# Side-chain replacements in a minibinder against 2-aminoadipate transaminase

The surface covered by this binder is a patch of helix, strand and loop on 2-aminoadipate transaminase from Burkholderia, where nonpolar side chains lie among charged ones. The binder, 84 residues long, meets it with two helices and their connecting loop.

Target sequence, possibly a single domain of the enzyme: MFEDNLARMTRTIEACFPPGTKVSRPAGGFVLWLELPKRFDSRALFDAALEQGICFAPGDIFSASRRFRHCLRLSAGHVWNEHIEDGVRCLGRLAQAQLAR

Starting binder: MEEIEKIKKELKRLKKILKEATKKALKILDSDPNKFFVDLEDKKARKQLKELKKYLAKIDKVTEKMEKLERRLRKLEKKERRRR

Here is the predicted structure of the unmutated complex.
Amino acid sequence: MFEDNLARMTRTIEACFPPGTKVSRPAGGFVLWLELPKRFDSRALFDAALEQGICFAPGDIFSASRRFRHCLRLSAGHVWNEHIEDGVRCLGRLAQAQLAR
Amino acid sequence: MEEIEKIKKELKRLKKILKEATKKALKILDSDPNKFFVDLEDKKARKQLKELKKYLAKIDKVTEKMEKLERRLRKLEKKERRRR
């Protein structure tokens, strides 16, 4: 049941992403929408995550005004496991490292 | 104003290009709904990432151009209001 997968992924995000990160679930989708603090750059995270073999949709591509550059969309249609959890925690660490600068 | 209309026409053209580049980037990103990991040693995956990065770069370029034109447009429209 993908409801359990979404809940587990959300809890992991809340535990490891920067404070103030908001998580939402677009209706009818297998994705999670993350809104990080305004200074966050999802394109910089995109490049860093790819070096670790992780891919997501950077938020800026969803608006011509680039108003969502501090946001990102994560795929959530996968079976939850330790490998996915480690990947989400890796993203959280990379996001926190960007904001610590 | 002729310059205002030229800018609006160019913004409409750029918006269309942006829409197409975004559509192509999303097609790659949505090609596997369970996609979270990418095998960087896989030749097909690397080719897809190169193409994705191409469209992301085009989005950046077009968006930057649109932002500059939008700023110019706001200045011109403000100037026209003062003259009236």

All structures and effects on binding described here come from a prediction model and are best read as plausible estimates, not measurements. Each variant is built from and compared with the incumbent, the best design so far. Replacements are always in the binder.

## Variant 1: Asp30 to Gly and Leu56 to Ala

This pair gives a large predicted loss. In the first helix, Asp30 forms a salt bridge with target Arg73, which glycine cannot make. In the second, Leu56 packs against target Arg43 and Phe46, whereas alanine keeps only a backbone hydrogen bond to Arg43. Either change could be responsible.

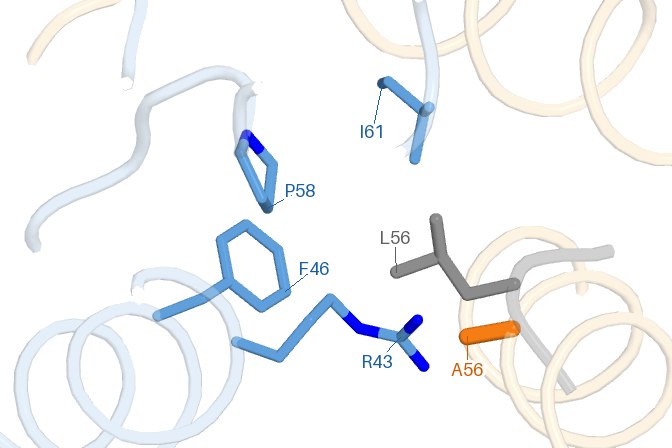
Leu56 to Ala near target Arg43, Phe46, Pro58 and Ile61, with the old side chain gray, the new one orange and target residues blue. The close-ups each come from a single predicted structure, whose polar contacts are dashed; the text goes by what most predictions agree on, which may be fewer bonds.

## Variant 2: Leu40 to Phe

Predicted binding is essentially unchanged. Both side chains at this loop position rest on target Gly53, so the larger ring finds no new partner.

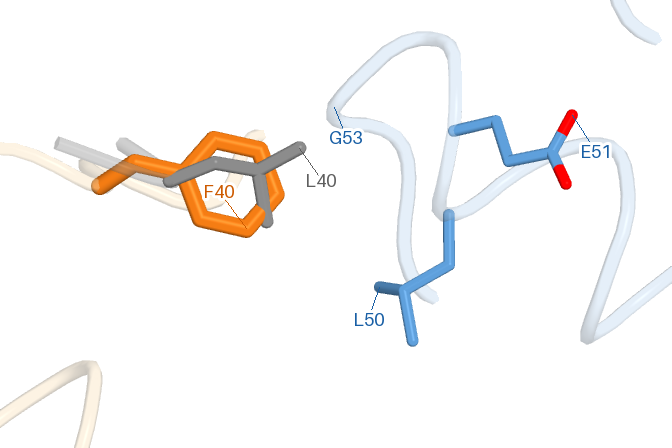
Leu40 to Phe beside target Leu50, Glu51 and Gly53.

## Variant 3: Phe36 to Leu and Asp60 to Glu

The variant is level with the incumbent by the score. Loop residue Phe36 lies against target Ile54, Ile84, Gly87, Val88 and Leu91. Leucine retains just the Ile54 packing and the backbone hydrogen bond with Cys55. In the second helix, Glu60 keeps the salt bridge to target Arg43, trades Arg66 for Arg69, and avoids the close approach to the target's own Asp60. Binder Leu56 also gains target Pro58. Gains may offset losses here.

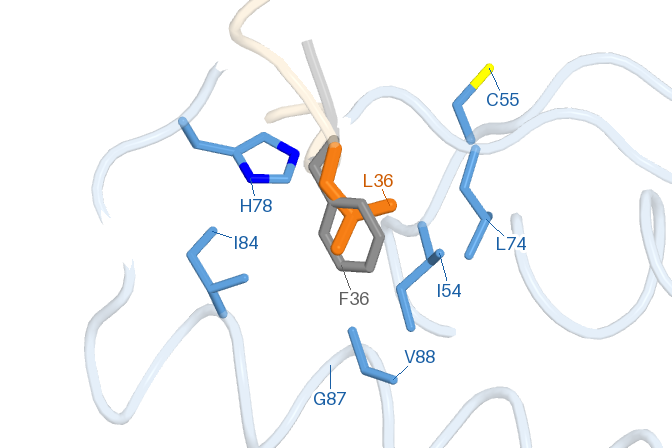
Phe36 to Leu among target Ile54, Cys55, Leu74, His78, Ile84, Gly87 and Val88.

## Variant 4: Glu67 to Lys

Reversing this charge in the second helix leaves the modelled interaction about as strong. The salt bridge with target Arg66 disappears and lysine finds no steady partner, suggesting that this ion pair contributes little.

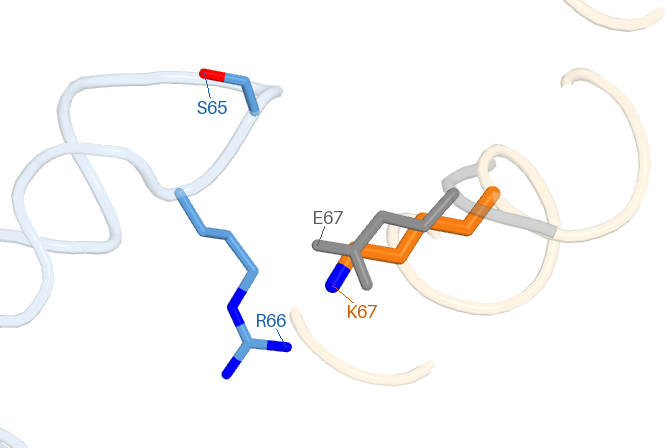
Glu67 to Lys near target Ser65 and Arg66.

## Variant 5: Leu52 to Asp and Asp60 to Glu

The result is a poorer predicted binder. Leu52, in the second helix, covers target Phe46; aspartate, ill suited to a nonpolar face, loses that contact. Glu60 only grazes target Arg43 and Arg69. Packing shifts along the binder's first helix, and the Asp30 salt bridge and Leu56 backbone hydrogen bond are lost. Because Glu60 was tolerated in variant 3, Asp52 is the likelier cause, though it is not tested alone.

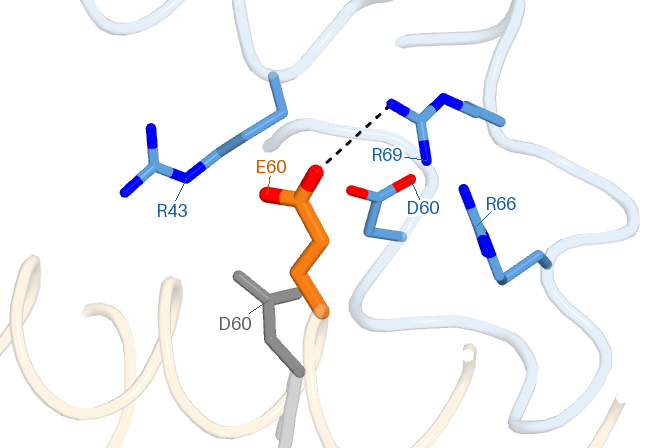
Asp60 to Glu near target Arg43, Asp60, Arg66 and Arg69.

## Variant 6: Asp30 to Tyr and Lys53 to Phe

Predicted binding is weaker. Tyr30 packs against and hydrogen bonds to target Arg73, but offers no opposite charge. In the second helix, Lys53 only brushes target Leu50, while Phe53 packs against Leu50 and Phe46, and binder Leu56 loses Phe46. The new contacts apparently fail to repay those given up.

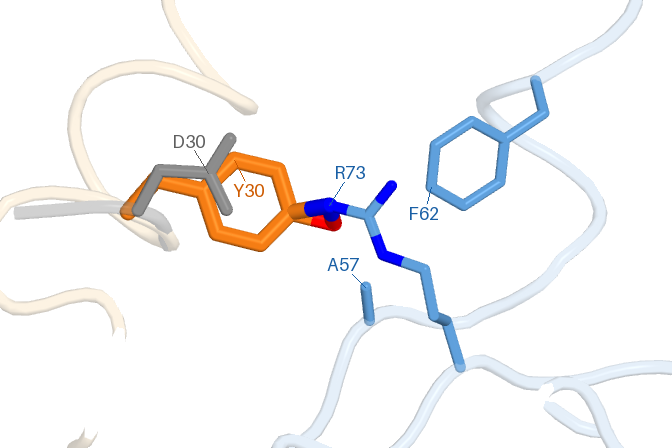
Asp30 to Tyr near target Ala57, Phe62 and Arg73.

## Variant 7: Ala57 to Glu

There is no appreciable predicted change. Ala57, in the second helix, hardly reaches target Arg43, and glutamate makes no lasting contact. A nearby arginine does not guarantee a salt bridge.

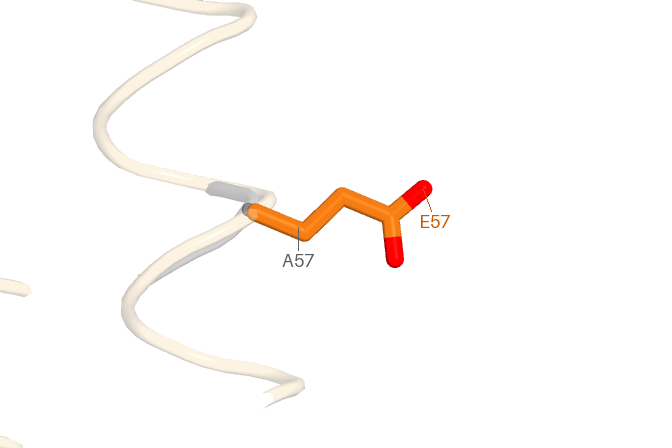
Ala57 to Glu, with no target residue close enough to be drawn.

## Variant 8: Asp30 to Gln and Leu56 to Arg

This combination is inferior by the score. Neutral Gln30 touches target Arg73 without the salt bridge. Arg56 pairs with target Asp47 and still packs against Arg43, but it leaves Phe46 and brings like charges together. Added packing elsewhere, including binder Leu29 on Phe46, evidently does not compensate.

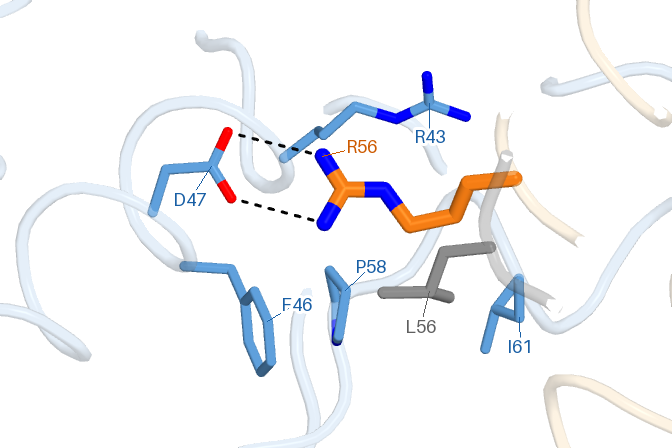
Leu56 to Arg near target Arg43, Phe46, Asp47, Pro58 and Ile61.

## Variant 9: Leu40 to Phe and Thr63 to Ser

The modelled interaction holds steady. Phe40 again rests on target Gly53, now joined by binder Val38. In the second helix, serine contacts target Arg66 as threonine does, so the methyl group seems dispensable.

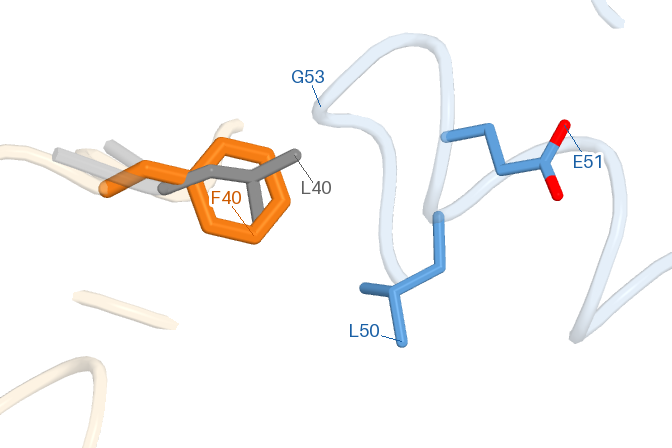
Leu40 to Phe beside target Leu50, Glu51 and Gly53.

## Variant 10: Asp30 to Lys and Leu56 to Thr

The modelled interaction gets much weaker. Lys30 puts a positive charge where the salt bridge was and scarcely meets target Arg73. Thr56 keeps the backbone hydrogen bond and packing with target Arg43, but the shorter side chain no longer reaches Phe46.

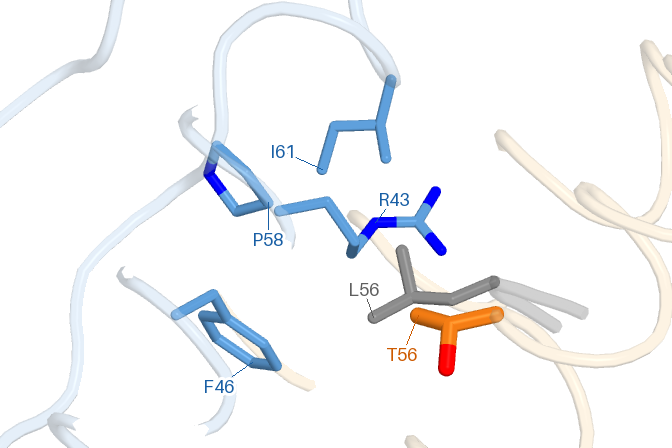
Leu56 to Thr near target Arg43, Phe46, Pro58 and Ile61.

## Variant 11: Asp30 to Trp

This single replacement brings a predicted loss. Tryptophan packs against target Arg73 in place of the salt bridge. With position 30 now isolated, the inference is that bulk cannot substitute for negative charge, which fits the glycine, tyrosine, glutamine and lysine variants too.

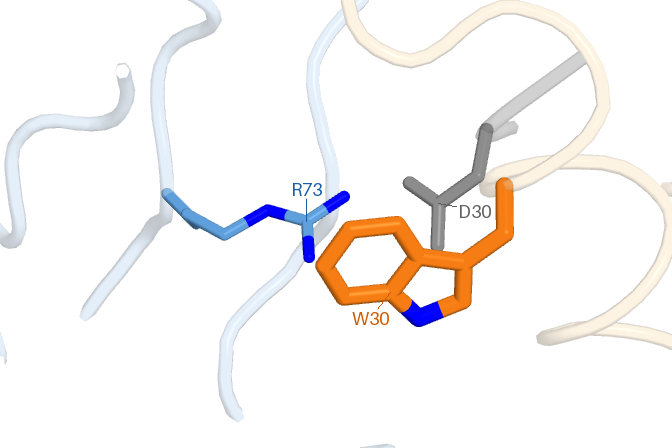
Asp30 to Trp beside target Arg73.

## Variant 12: Leu56 to Ala

On its own, this replacement makes predicted binding far weaker. Alanine gives up target Phe46 and only skims Arg43. Leucine's nonpolar bulk probably matters because it covers both the aromatic ring and the arginine's hydrocarbon stem. Threonine and arginine at this position also lose Phe46.

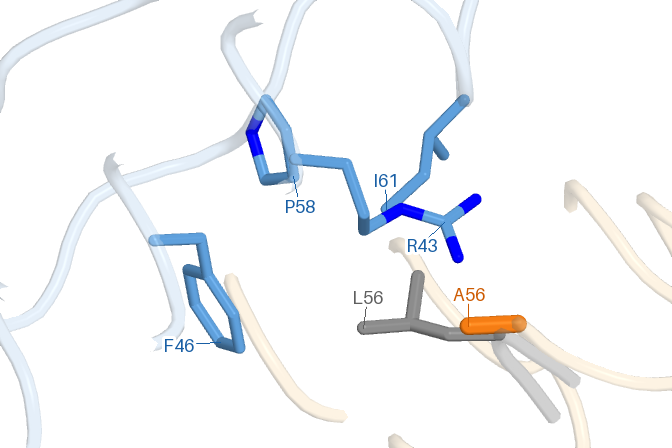
Leu56 to Ala near target Arg43, Phe46, Pro58 and Ile61.

## Variant 13: Lys35 to Phe

The variant is comparable to the incumbent by the score. Loop residue Lys35 lightly touches target Cys55 and Ser75. Phenylalanine settles against Cys55, apparently too small an addition to matter.

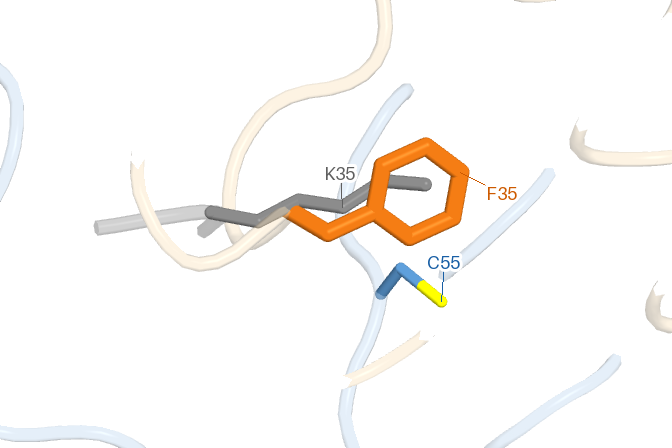
Lys35 to Phe beside target Cys55.

## Variant 14: Leu18 to Phe

Here the modelled interaction gets stronger. From the first helix, Leu18 reaches only target Ala64, whereas phenylalanine lies along Ile61, Phe62, Ser63 and Ala64. The broad ring probably fits this loop region more fully. Binder Thr22 gains a hydrogen bond to the backbone of target Ile61, while binder Asn34 and Met66 pick up His78 and Ala64, respectively. Leu56 loses its backbone hydrogen bond, which therefore seems less important than its packing. This variant becomes the incumbent, carrying Phe18 forward.

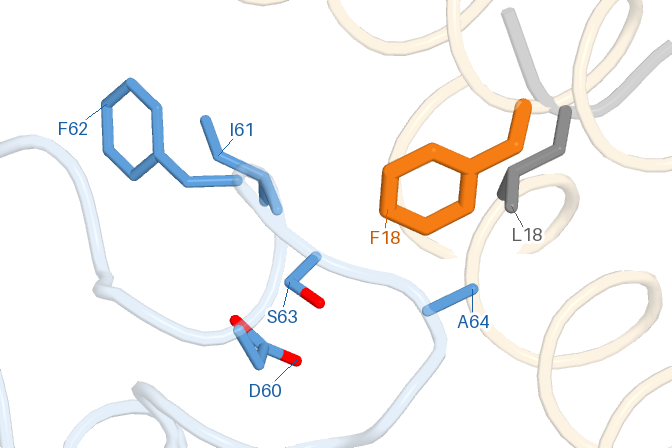
Leu18 to Phe against target Asp60, Ile61, Phe62, Ser63 and Ala64.

## Variant 15: Asn34 to Met and Glu70 to Arg

Together these give a predicted gain. In the second helix, Glu70 has no steady partner, but the longer arginine donates a hydrogen bond to the backbone of target Ala64. In the loop, Met34 gives up target His78 and merely brushes Cys55. Binder Phe36 takes up His78, and Pro33 loses its backbone hydrogen bond to target Ser75. Neither replacement can be credited separately, and both pass into the new incumbent.

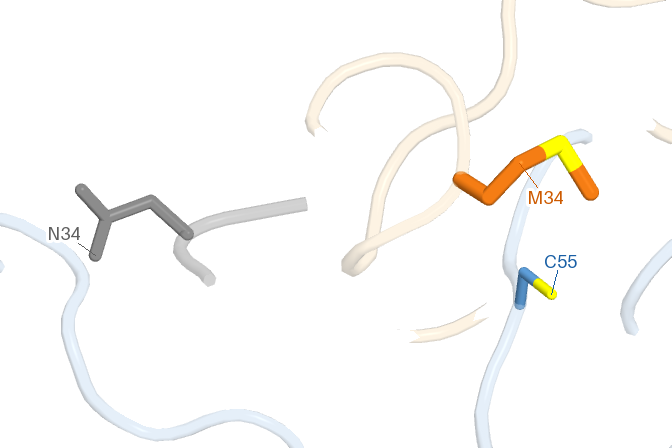
Asn34 to Met near target Cys55, with the old binder laid onto the new pose.

## Variant 16: Phe18 to Leu

Restoring leucine yields a poorer predicted binder. Position 18 again touches only target Ala64. The Thr22 hydrogen bond goes, as does packing by binder Val38 on Cys55 and Thr63 on Ala64. The reversal supports the value of the ring, and Phe18 stays.

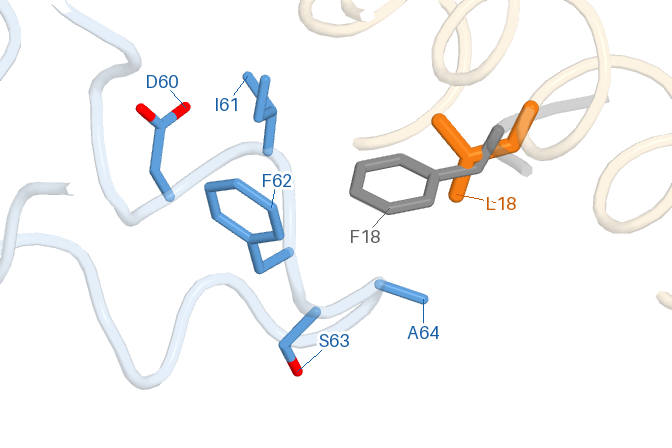
Phe18 to Leu near target Asp60, Ile61, Phe62, Ser63 and Ala64.

## Variant 17: Leu40 to Phe

In this background, too, predicted binding hardly moves. Leu40 now just grazes target Leu50, while phenylalanine packs against Leu50 and Gly53. The contacts do not explain why the added packing brings no benefit.

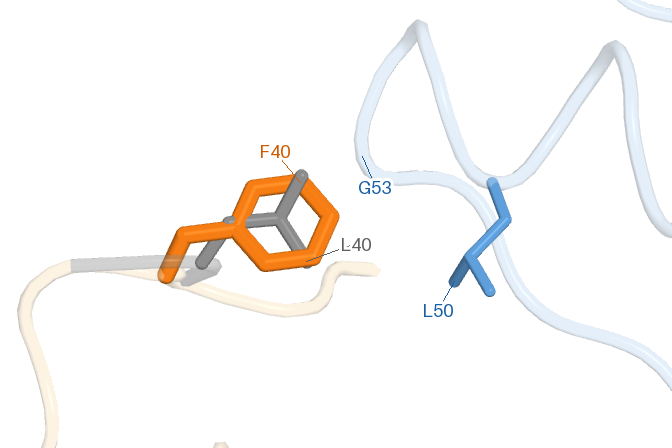
Leu40 to Phe beside target Leu50 and Gly53.

## Variant 18: Leu40 to Phe and Arg84 to Gln

This pair is neutral by the score. Phe40 again meets target Leu50 and Gly53. At the binder's C terminus, neither arginine nor glutamine holds a contact with the target.

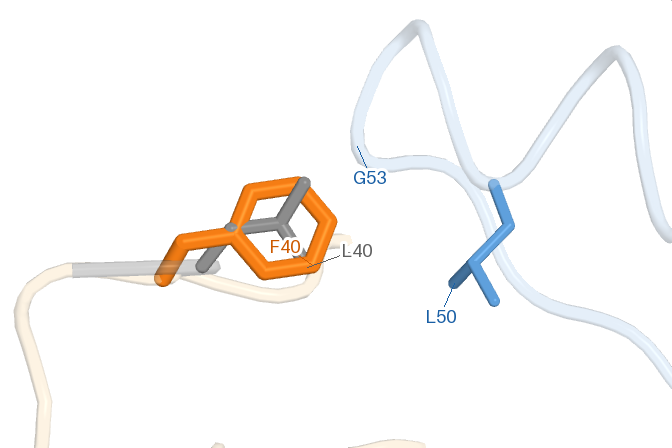
Leu40 to Phe beside target Leu50 and Gly53.

## Variant 19: Lys15 to Glu

The modelled interaction is much the same. Lys15, in the first helix, has no stable partner, and glutamate only brushes target Ala64, so charge here seems to matter little.

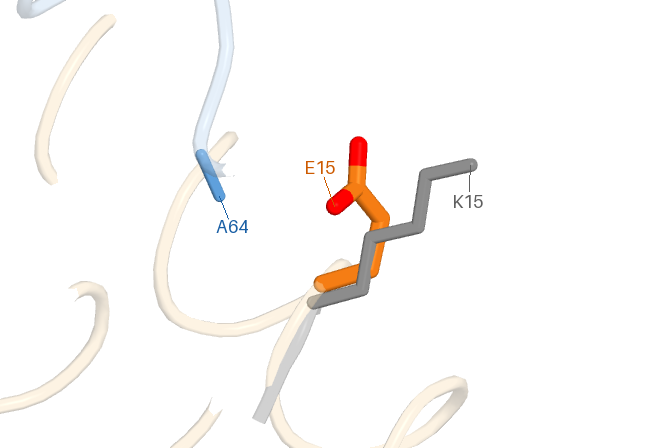
Lys15 to Glu near target Ala64.

## What the target wants from a binder

The best design is variant 15, which combines Leu18 to Phe, Asn34 to Met and Glu70 to Arg. It is a far better predicted binder than the start, with a confidently modelled interface.

Final binder: MEEIEKIKKELKRLKKIFKEATKKALKILDSDPMKFFVDLEDKKARKQLKELKKYLAKIDKVTEKMEKLRRRLRKLEKKERRRR

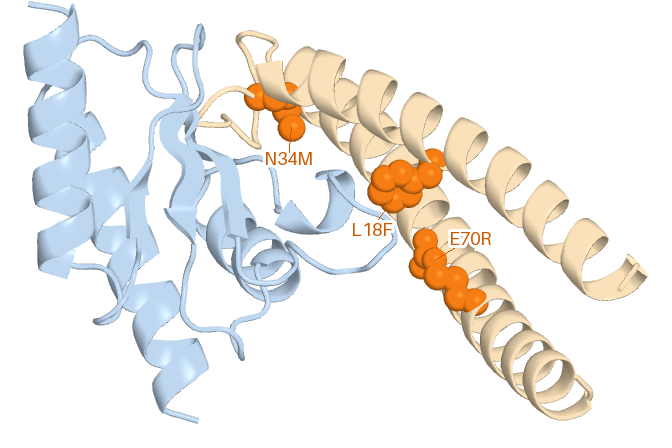
The final complex, with the target pale blue, the binder pale orange and the side chains that differ from the start shown as orange spheres.

The predictions most clearly favor an aromatic ring at binder position 18 along target Ile61 to Ala64, aspartate at 30 opposite Arg73, and leucine at 56 over Arg43 and Phe46. With less certainty, they favor a nonpolar residue at 52 against Phe46, and Met34 together with Arg70, the latter reaching the backbone of Ala64.

In the model, the binder's loop supplies another part of the interface. Phe36 and Phe37 cover target Ile54 and the helix bearing Ile84, while the backbones of residues 36 and 38 hydrogen bond to Cys55 and Gly53. Leucine at 36 is tolerated, at least alongside Glu60. Binder Thr22, Leu26 and Ile59 surround target Ile61, but their importance is untested.

The predictions argue against removing the negative charge at 30 and against small or charged side chains facing Phe46. They show little to gain from rings at 35 or 40, or from charge changes at 15, 57, 67 or 84.